An arginine sitting on a short, exposed β-strand is the most distinctive residue of this site on the AadA adenylyltransferase C-terminal domain-containing protein from Micrococcales. Beside the strand lies a leucine-rich helical surface with acidic residues around its rim.

Target sequence: MSEPERDPDVVILLATALASHRVLHGAALDTLVTDVPFALLKDAQLAALPALVDDLDGEPRNVLLTLARALHTVETGAIVAKDQAAAVAARRVDPAGADLLLAAAREYLGEGQVDWDRESSQVSSLAQSLITLIQRTSAEA

The starting design is a 79-residue minibinder: MRVELVIELRVPIRPRERRRLIYLLALVLARQIARRLGFRGPPEIEIRRPSPDSDVDVVFAYFRRGGRRRVFIFIIEID

Backbone model:
Amino acid sequence: MSEPERDPDVVILLATALASHRVLHGAALDTLVTDVPFALLKDAQLAALPALVDDLDGEPRNVLLTLARALHTVETGAIVAKDQAAAVAARRVDPAGADLLLAAAREYLGEGQVDWDRESSQVSSLAQSLITLIQRTSAEA
Amino acid sequence: MRVELVIELRVPIRPRERRRLIYLLALVLARQIARRLGFRGPPEIEIRRPSPDSDVDVVFAYFRRGGRRRVFIFIIEID
């Protein structure tokens, strides 16, 4: 891929930057940069899933929270804070998955700790549930 | 040198992809911003990391205009 505007990782990063930037000096970024089309963002989220799976064992908190954000994004076109995405996604998974996802969000906010080694089987189960939801939601569009 | 824009960004990037993706994100942003503001030519991109372990990259995108450089500054925190 010779055009960075179409690199799935760059597409996601650009959408994330536009959704959450803070202007310290100068014009607002949304007046200077073109929005990322919803269809392109959905395709990029799907393309990014294999890399997230590869990172799951080494970075379980980050991957689970990123999957929760990806689910929200494929459903709505919006990118929200990881803890907000986790709270929404927790309503979509079984109770054990929901508890783990909310605990991951609390740890991300500095409000607790998760024993990730102890939780390894639940981490895998939750990740698969979120991936299935992302894939199903994207196919329904 | 004139600072045209300073923005703070927060993005998810895997450590092994950091150098590549920070550069590409900055390039795309800088080109679109420059087009809107009327600057020509490709930016010169400089990435500074405050310390080796920092989760922040400070990116300078330079454009020339006469004898005076214009710059966009992206303060990119990796989460």

Every structure and every change in binding described here is computed, and none has been measured in the lab. In the starting model, the binder's first strand pairs with target Arg22, Leu24 and His25. The loop that follows reaches target Asp55, and the binder's first helix lies across target Leu13, Leu14, Leu29 and Leu32. Each trial modifies the running best, which is initially the starting design.

The first trial is Leu21Gln, and versus the running best this variant is probably the stronger binder. Leu21, in the binder's helix, packs against target Asp9 and Leu13. Glutamine still leans on Leu13 but also hydrogen-bonds to Asp9, and an amide is plausibly a better neighbor for a carboxylate than a hydrocarbon is. Elsewhere, binder Arg10 gains a hydrogen bond to target Tyr108, while binder Arg20 gives up its salt bridge to Asp9. Gln21 is carried forward.

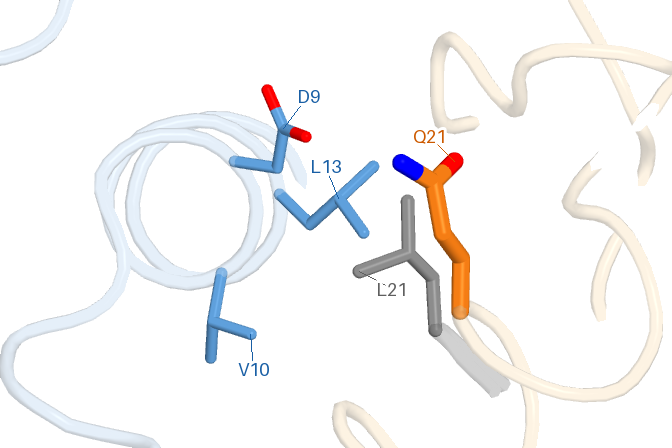
Leu21Gln beside target Asp9, Val10 and Leu13, with the old side chain in gray, the new one in orange and target residues in blue. Only one of the repeated predictions is pictured each time, with dashes for its possible hydrogen bonds; only those that persist from model to model count as bonds in the text.

Next comes Arg36Tyr, whose predicted affinity trails that of the running best. Both side chains pack on target Leu32 from the far end of the binder's helix, so the ring finds no new partner. Meanwhile binder Leu37 loses Leu32 and binder Leu29 loses target Val33. A rigid ring may seat this end of the helix less well than a flexible arginine. Arg36 stays.

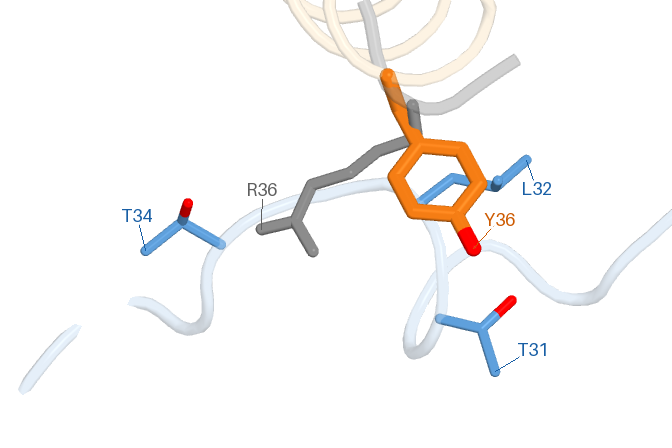
Arg36Tyr near target Thr31, Leu32 and Thr34.

With Leu5His, the binder is predicted to be a comparable hit to the running best. This first-strand position packs on target Gly26 and Leu32. Histidine keeps both and adds a hydrogen bond to the backbone of target Ala27, while binder Ile7 loses its packing on target Val23. The position seems to accept a polar ring of roughly leucine's size, but the substitution is not kept.

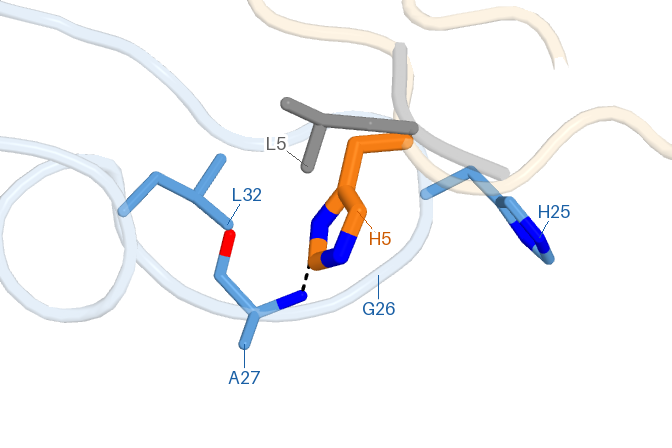
Leu5His among target His25, Gly26, Ala27 and Leu32.

The following trial combines Arg10Ser, Arg16Lys and Leu24Tyr. Next to the running best, this variant is expected to bind the target about equally well. Ser10 keeps a backbone hydrogen bond to target Ser20 but no longer reaches Tyr108. In the binder's loop, Lys16 fails to hold the salt bridge that arginine makes with target Asp55. In the helix, Tyr24 packs on target Pro4 instead of Val10. Either these contacts matter little or their effects cancel, and none of the substitutions is retained.

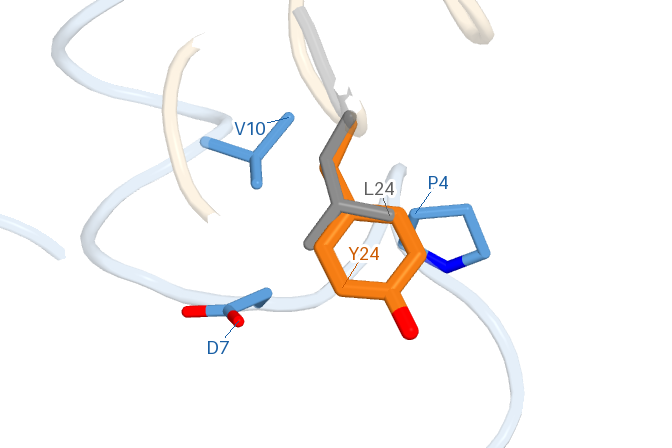
Leu24Tyr near target Pro4, Asp7 and Val10.

In the variant with Glu8Pro, Pro12Ala and Arg16Asn, the modelled bond with the target is about as strong as in the running best. Pro8 gives up the salt bridge to target Arg22, yet still hydrogen-bonds to its backbone and packs on Arg22 and target Leu24. In the loop, Ala12 only grazes the target where proline rests on Leu13 and Thr16, and Asn16 has no lasting contact. Tolerating all this suggests that the strand pairing matters more than the charge pair above it. The running best is unchanged.

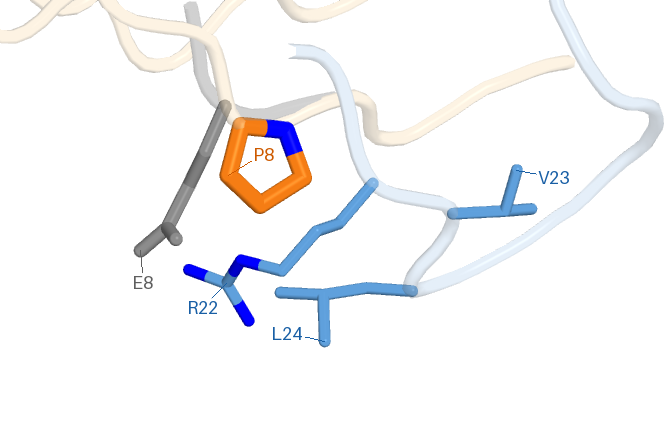
Glu8Pro alongside target Arg22, Val23 and Leu24.

Val6Ala, Ile7Leu and Pro15Arg are evaluated together, and are predicted to help binding. Ala6 keeps the backbone hydrogen bonds to target Leu24 and His25 but drops valine's packing on them. Leu7 touches target Val23 and Leu29, just as isoleucine does. Arg15 only brushes target Glu59, on which proline packs, while neighboring binder Arg14 gains packing on target Ala51. The contacts offer no clear explanation, and no single substitution can take the credit. All three are carried forward.

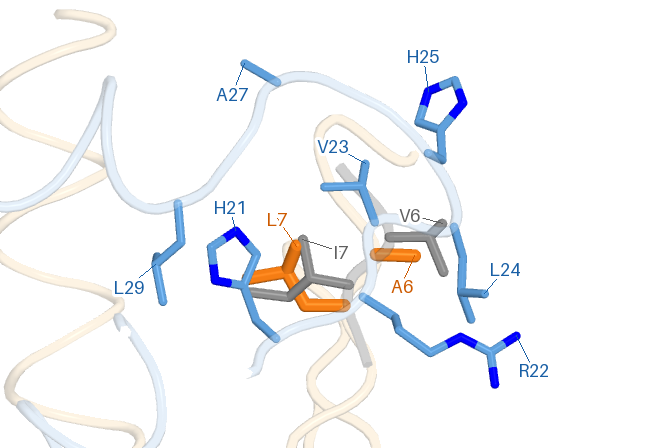
Ile7Leu and Val6Ala beside target His21, Arg22, Val23, Leu24, His25, Ala27 and Leu29.

Then come Arg14Glu, Gln21Val and Leu24Tyr. Versus the running best, this variant is probably a much weaker binder. Arg14 packs on target Ala51 and forms a salt bridge with Asp55, whereas glutamate puts a negative charge next to that aspartate. Val21 still packs on target Asp9 and Leu13 but cannot hydrogen-bond through its side chain. Tyr24 again moves from target Val10 to Pro4. Since that tyrosine is tolerated in an earlier combination, the charge reversal and the missing amide are the likelier causes. The variant is dropped.

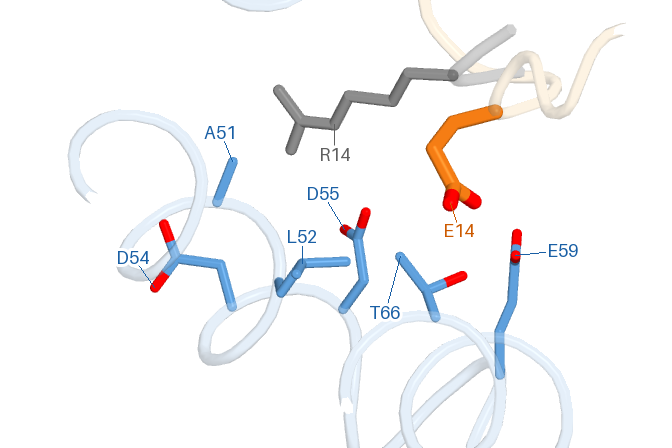
Arg14Glu facing target Ala51, Leu52, Asp54, Asp55, Glu59 and Thr66.

The predicted affinity conferred by Leu25Asn, Leu29Val and Arg36Glu falls far short of that of the running best. The model cannot place this variant reliably, so only the old contacts can guide us. Binder Leu25 covers target Leu13 and Leu14, binder Leu29 meets target Leu14 and Leu29, and Arg36 now hydrogen-bonds to the backbone of target Thr31 as well as packing on Leu32. Making one leucine polar and shortening the other plausibly undermines the hydrophobic center, and glutamate cannot donate arginine's hydrogen bond. Their shares cannot be separated, and none is kept.

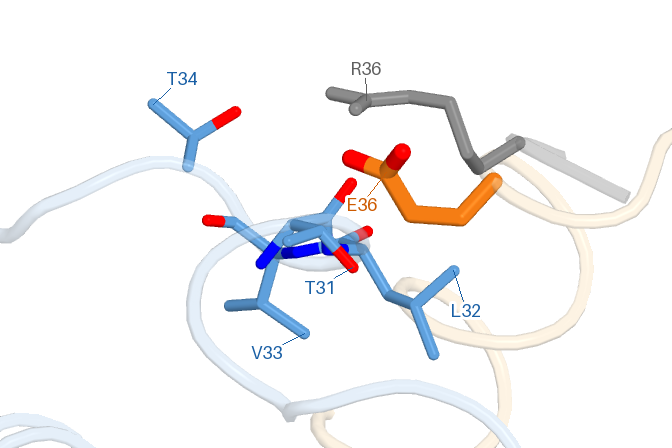
Arg36Glu near target Thr31, Leu32, Val33 and Thr34, with the variant laid onto the earlier design's pose.

Arg10Ser on its own gives a binder that is predicted to be a comparable hit to the running best. The hydrogen bond from this strand position to target Tyr108 disappears, and a backbone hydrogen bond to target Ser20 appears. The long reach to Tyr108 therefore looks dispensable, though with nothing gained, Arg10 remains.

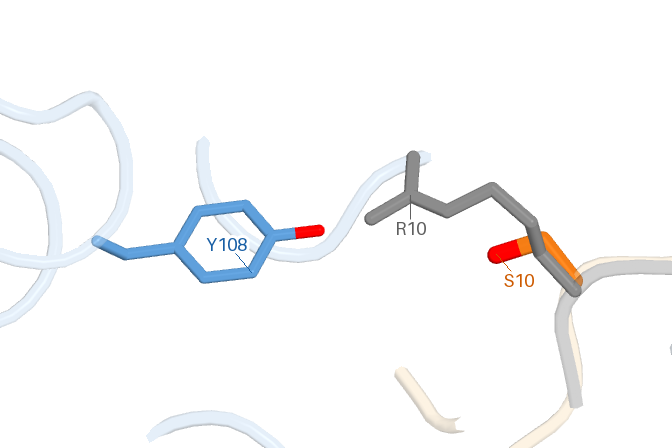
Arg10Ser and target Tyr108.

Another trial joins Leu5Gly, Leu29Trp and Arg36Tyr. Next to the running best, the variant is expected to bind far worse. Glycine abandons leucine's packing on target Ala27 and Leu32. Trp29 keeps target Leu14 and Leu29 and extends to Ala17, Leu18 and Val33, but binder Leu25 loses target Leu13, hinting that the bulky ring shifts the helix. Tyr36, already unfavorable alone, lacks the hydrogen bond to target Thr31. Tryptophan's wider reach does not rescue the combination, although it cannot be blamed individually. The variant is discarded.

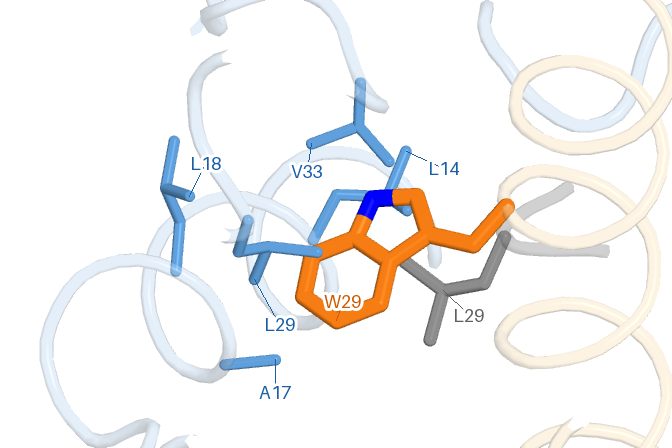
Leu29Trp against target Leu14, Ala17, Leu18, Leu29 and Val33.

In the Glu8Asp variant, the computed bond with the target is about as strong as in the running best. The shorter acid preserves the backbone pairing and salt bridge with target Arg22, along with the packing on target Leu24. The flexible arginine can presumably meet either length. Glu8 stays.

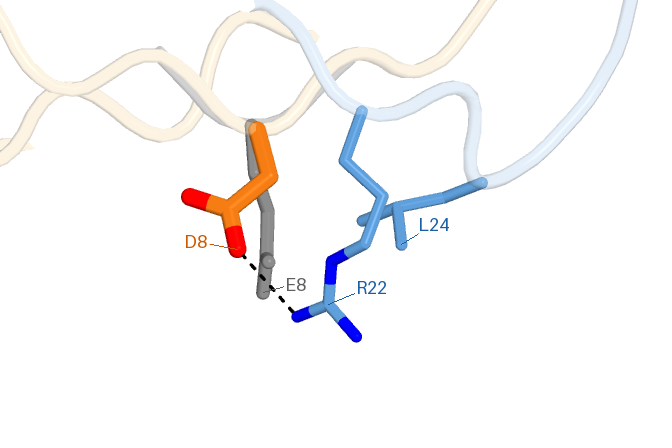
Glu8Asp next to target Arg22 and Leu24.

Glu4Ile is evaluated next, and is predicted neither to help nor to hurt binding. This loop residue just before the binder's first strand only skims target His25 and Gly26, whether acidic or hydrophobic. It probably lies too far out for its chemistry to count, and the substitution is not adopted.

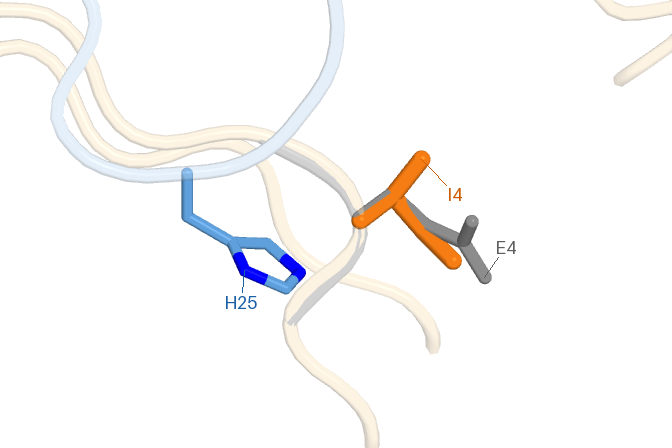
Glu4Ile near target His25.

The Leu24Gln variant is probably as good a binder as the running best. Glutamine keeps leucine's packing on target Val10 and also touches Pro4. Together with the tyrosine tolerated earlier, this suggests that binder position 24 sits at a forgiving edge of the hydrophobic patch. The leucine remains.

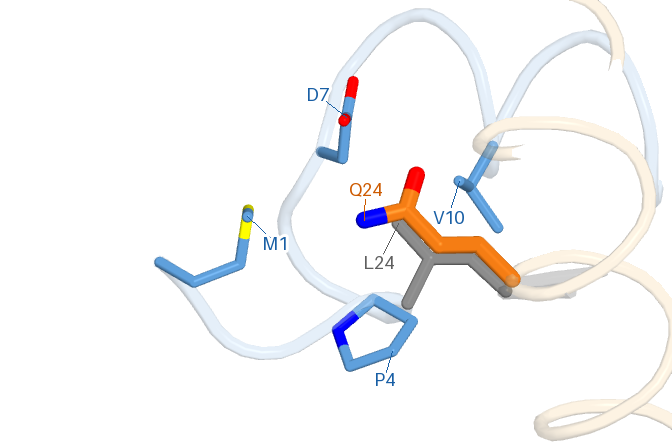
Leu24Gln among target Met1, Pro4, Asp7 and Val10.

For Arg14Lys, Arg15Glu and Gln21Tyr together, the predicted affinity trails that of the running best by a wide margin. Lys14 keeps the salt bridge to target Asp55 but loses arginine's packing on Ala51 and Asp55. Glu15 makes no persistent contact, and brings negative charge to a loop facing acidic target residues. Tyr21 still hydrogen-bonds to target Asp9 and adds packing on Val10. Keeping the polar links is thus not enough: side-chain shape or loop charge may matter too, though the trial cannot say which. None of these is carried forward.

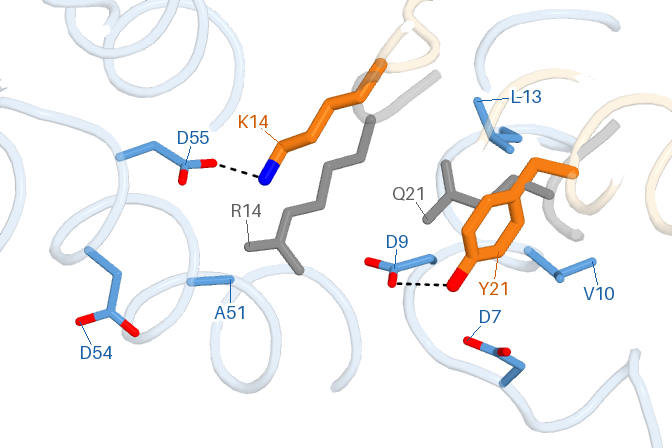
Gln21Tyr and Arg14Lys with target Asp7, Asp9, Val10, Leu13, Ala51, Asp54 and Asp55.

With Arg16Val, the binder is predicted to be a comparable hit to the running best. Valine loses the salt bridge to target Asp55 and finds no stable replacement, just as lysine and asparagine do here. That bridge may be redundant because binder Arg14 already engages the same aspartate. Arg16 stays.

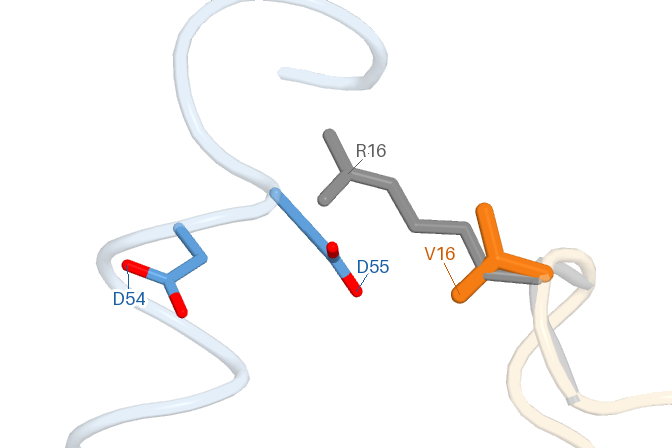
Arg16Val near target Asp54 and Asp55.

Next to the running best, the Ala6Phe variant is expected to bind equally well. Phenylalanine keeps the backbone hydrogen bonds to target Leu24 and His25 and restores the packing on them that the original valine has. That brings no apparent benefit, suggesting that this position works mainly through its backbone. Ala6 is retained.

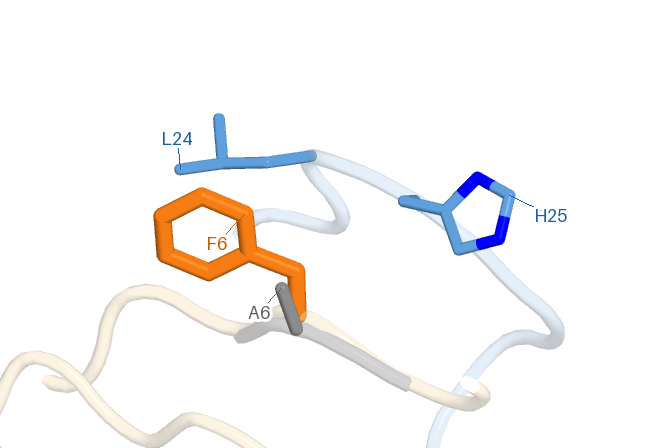
Ala6Phe beside target Leu24 and His25.

The overall best design carries Val6Ala, Ile7Leu, Pro15Arg and Leu21Gln. It is predicted to bind far better than the starting design, with a confidently modelled interface.

Final sequence: MRVELALELRVPIRRRERRRQIYLLALVLARQIARRLGFRGPPEIEIRRPSPDSDVDVVFAYFRRGGRRRVFIFIIEID

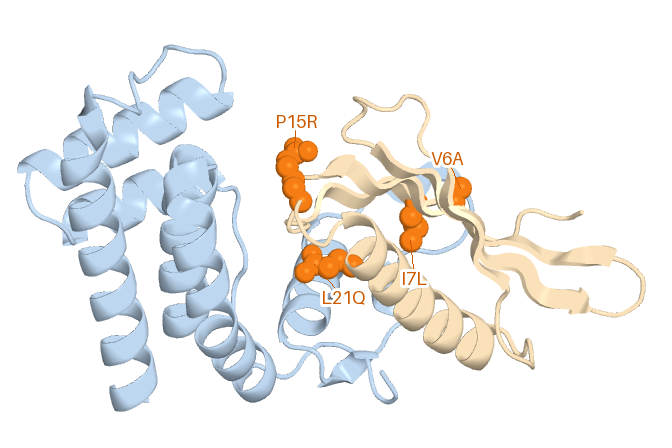
The whole final complex, with the target in pale blue, the binder in pale orange and the side chains that differ from the start as orange spheres.

For this target, the predictions favor a binder strand paired through the backbones of positions 6 and 8 with target Arg22, Leu24 and His25, supported by leucine-sized side chains at 5 and 7. They favor a helix that lays Leu25, Leu29 and Ile33 over target Leu13, Leu14, Leu29 and Leu32, with a flexible arginine at 36. At the acidic rim, the clearest preference is glutamine over leucine at binder position 21, facing target Asp9, and the best models also keep Arg14 against target Asp55. Binder positions 4, 6, 8, 10, 16 and 24 accept the alternatives tried with little apparent consequence.

The predictions argue against tyrosine at binder position 36. Less certainly, because these changes come only in combinations, they also argue against acids at 14, 15 or 36, valine or tyrosine at 21, glycine at 5, a polar residue at 25, and shrinking or greatly enlarging the leucine at 29.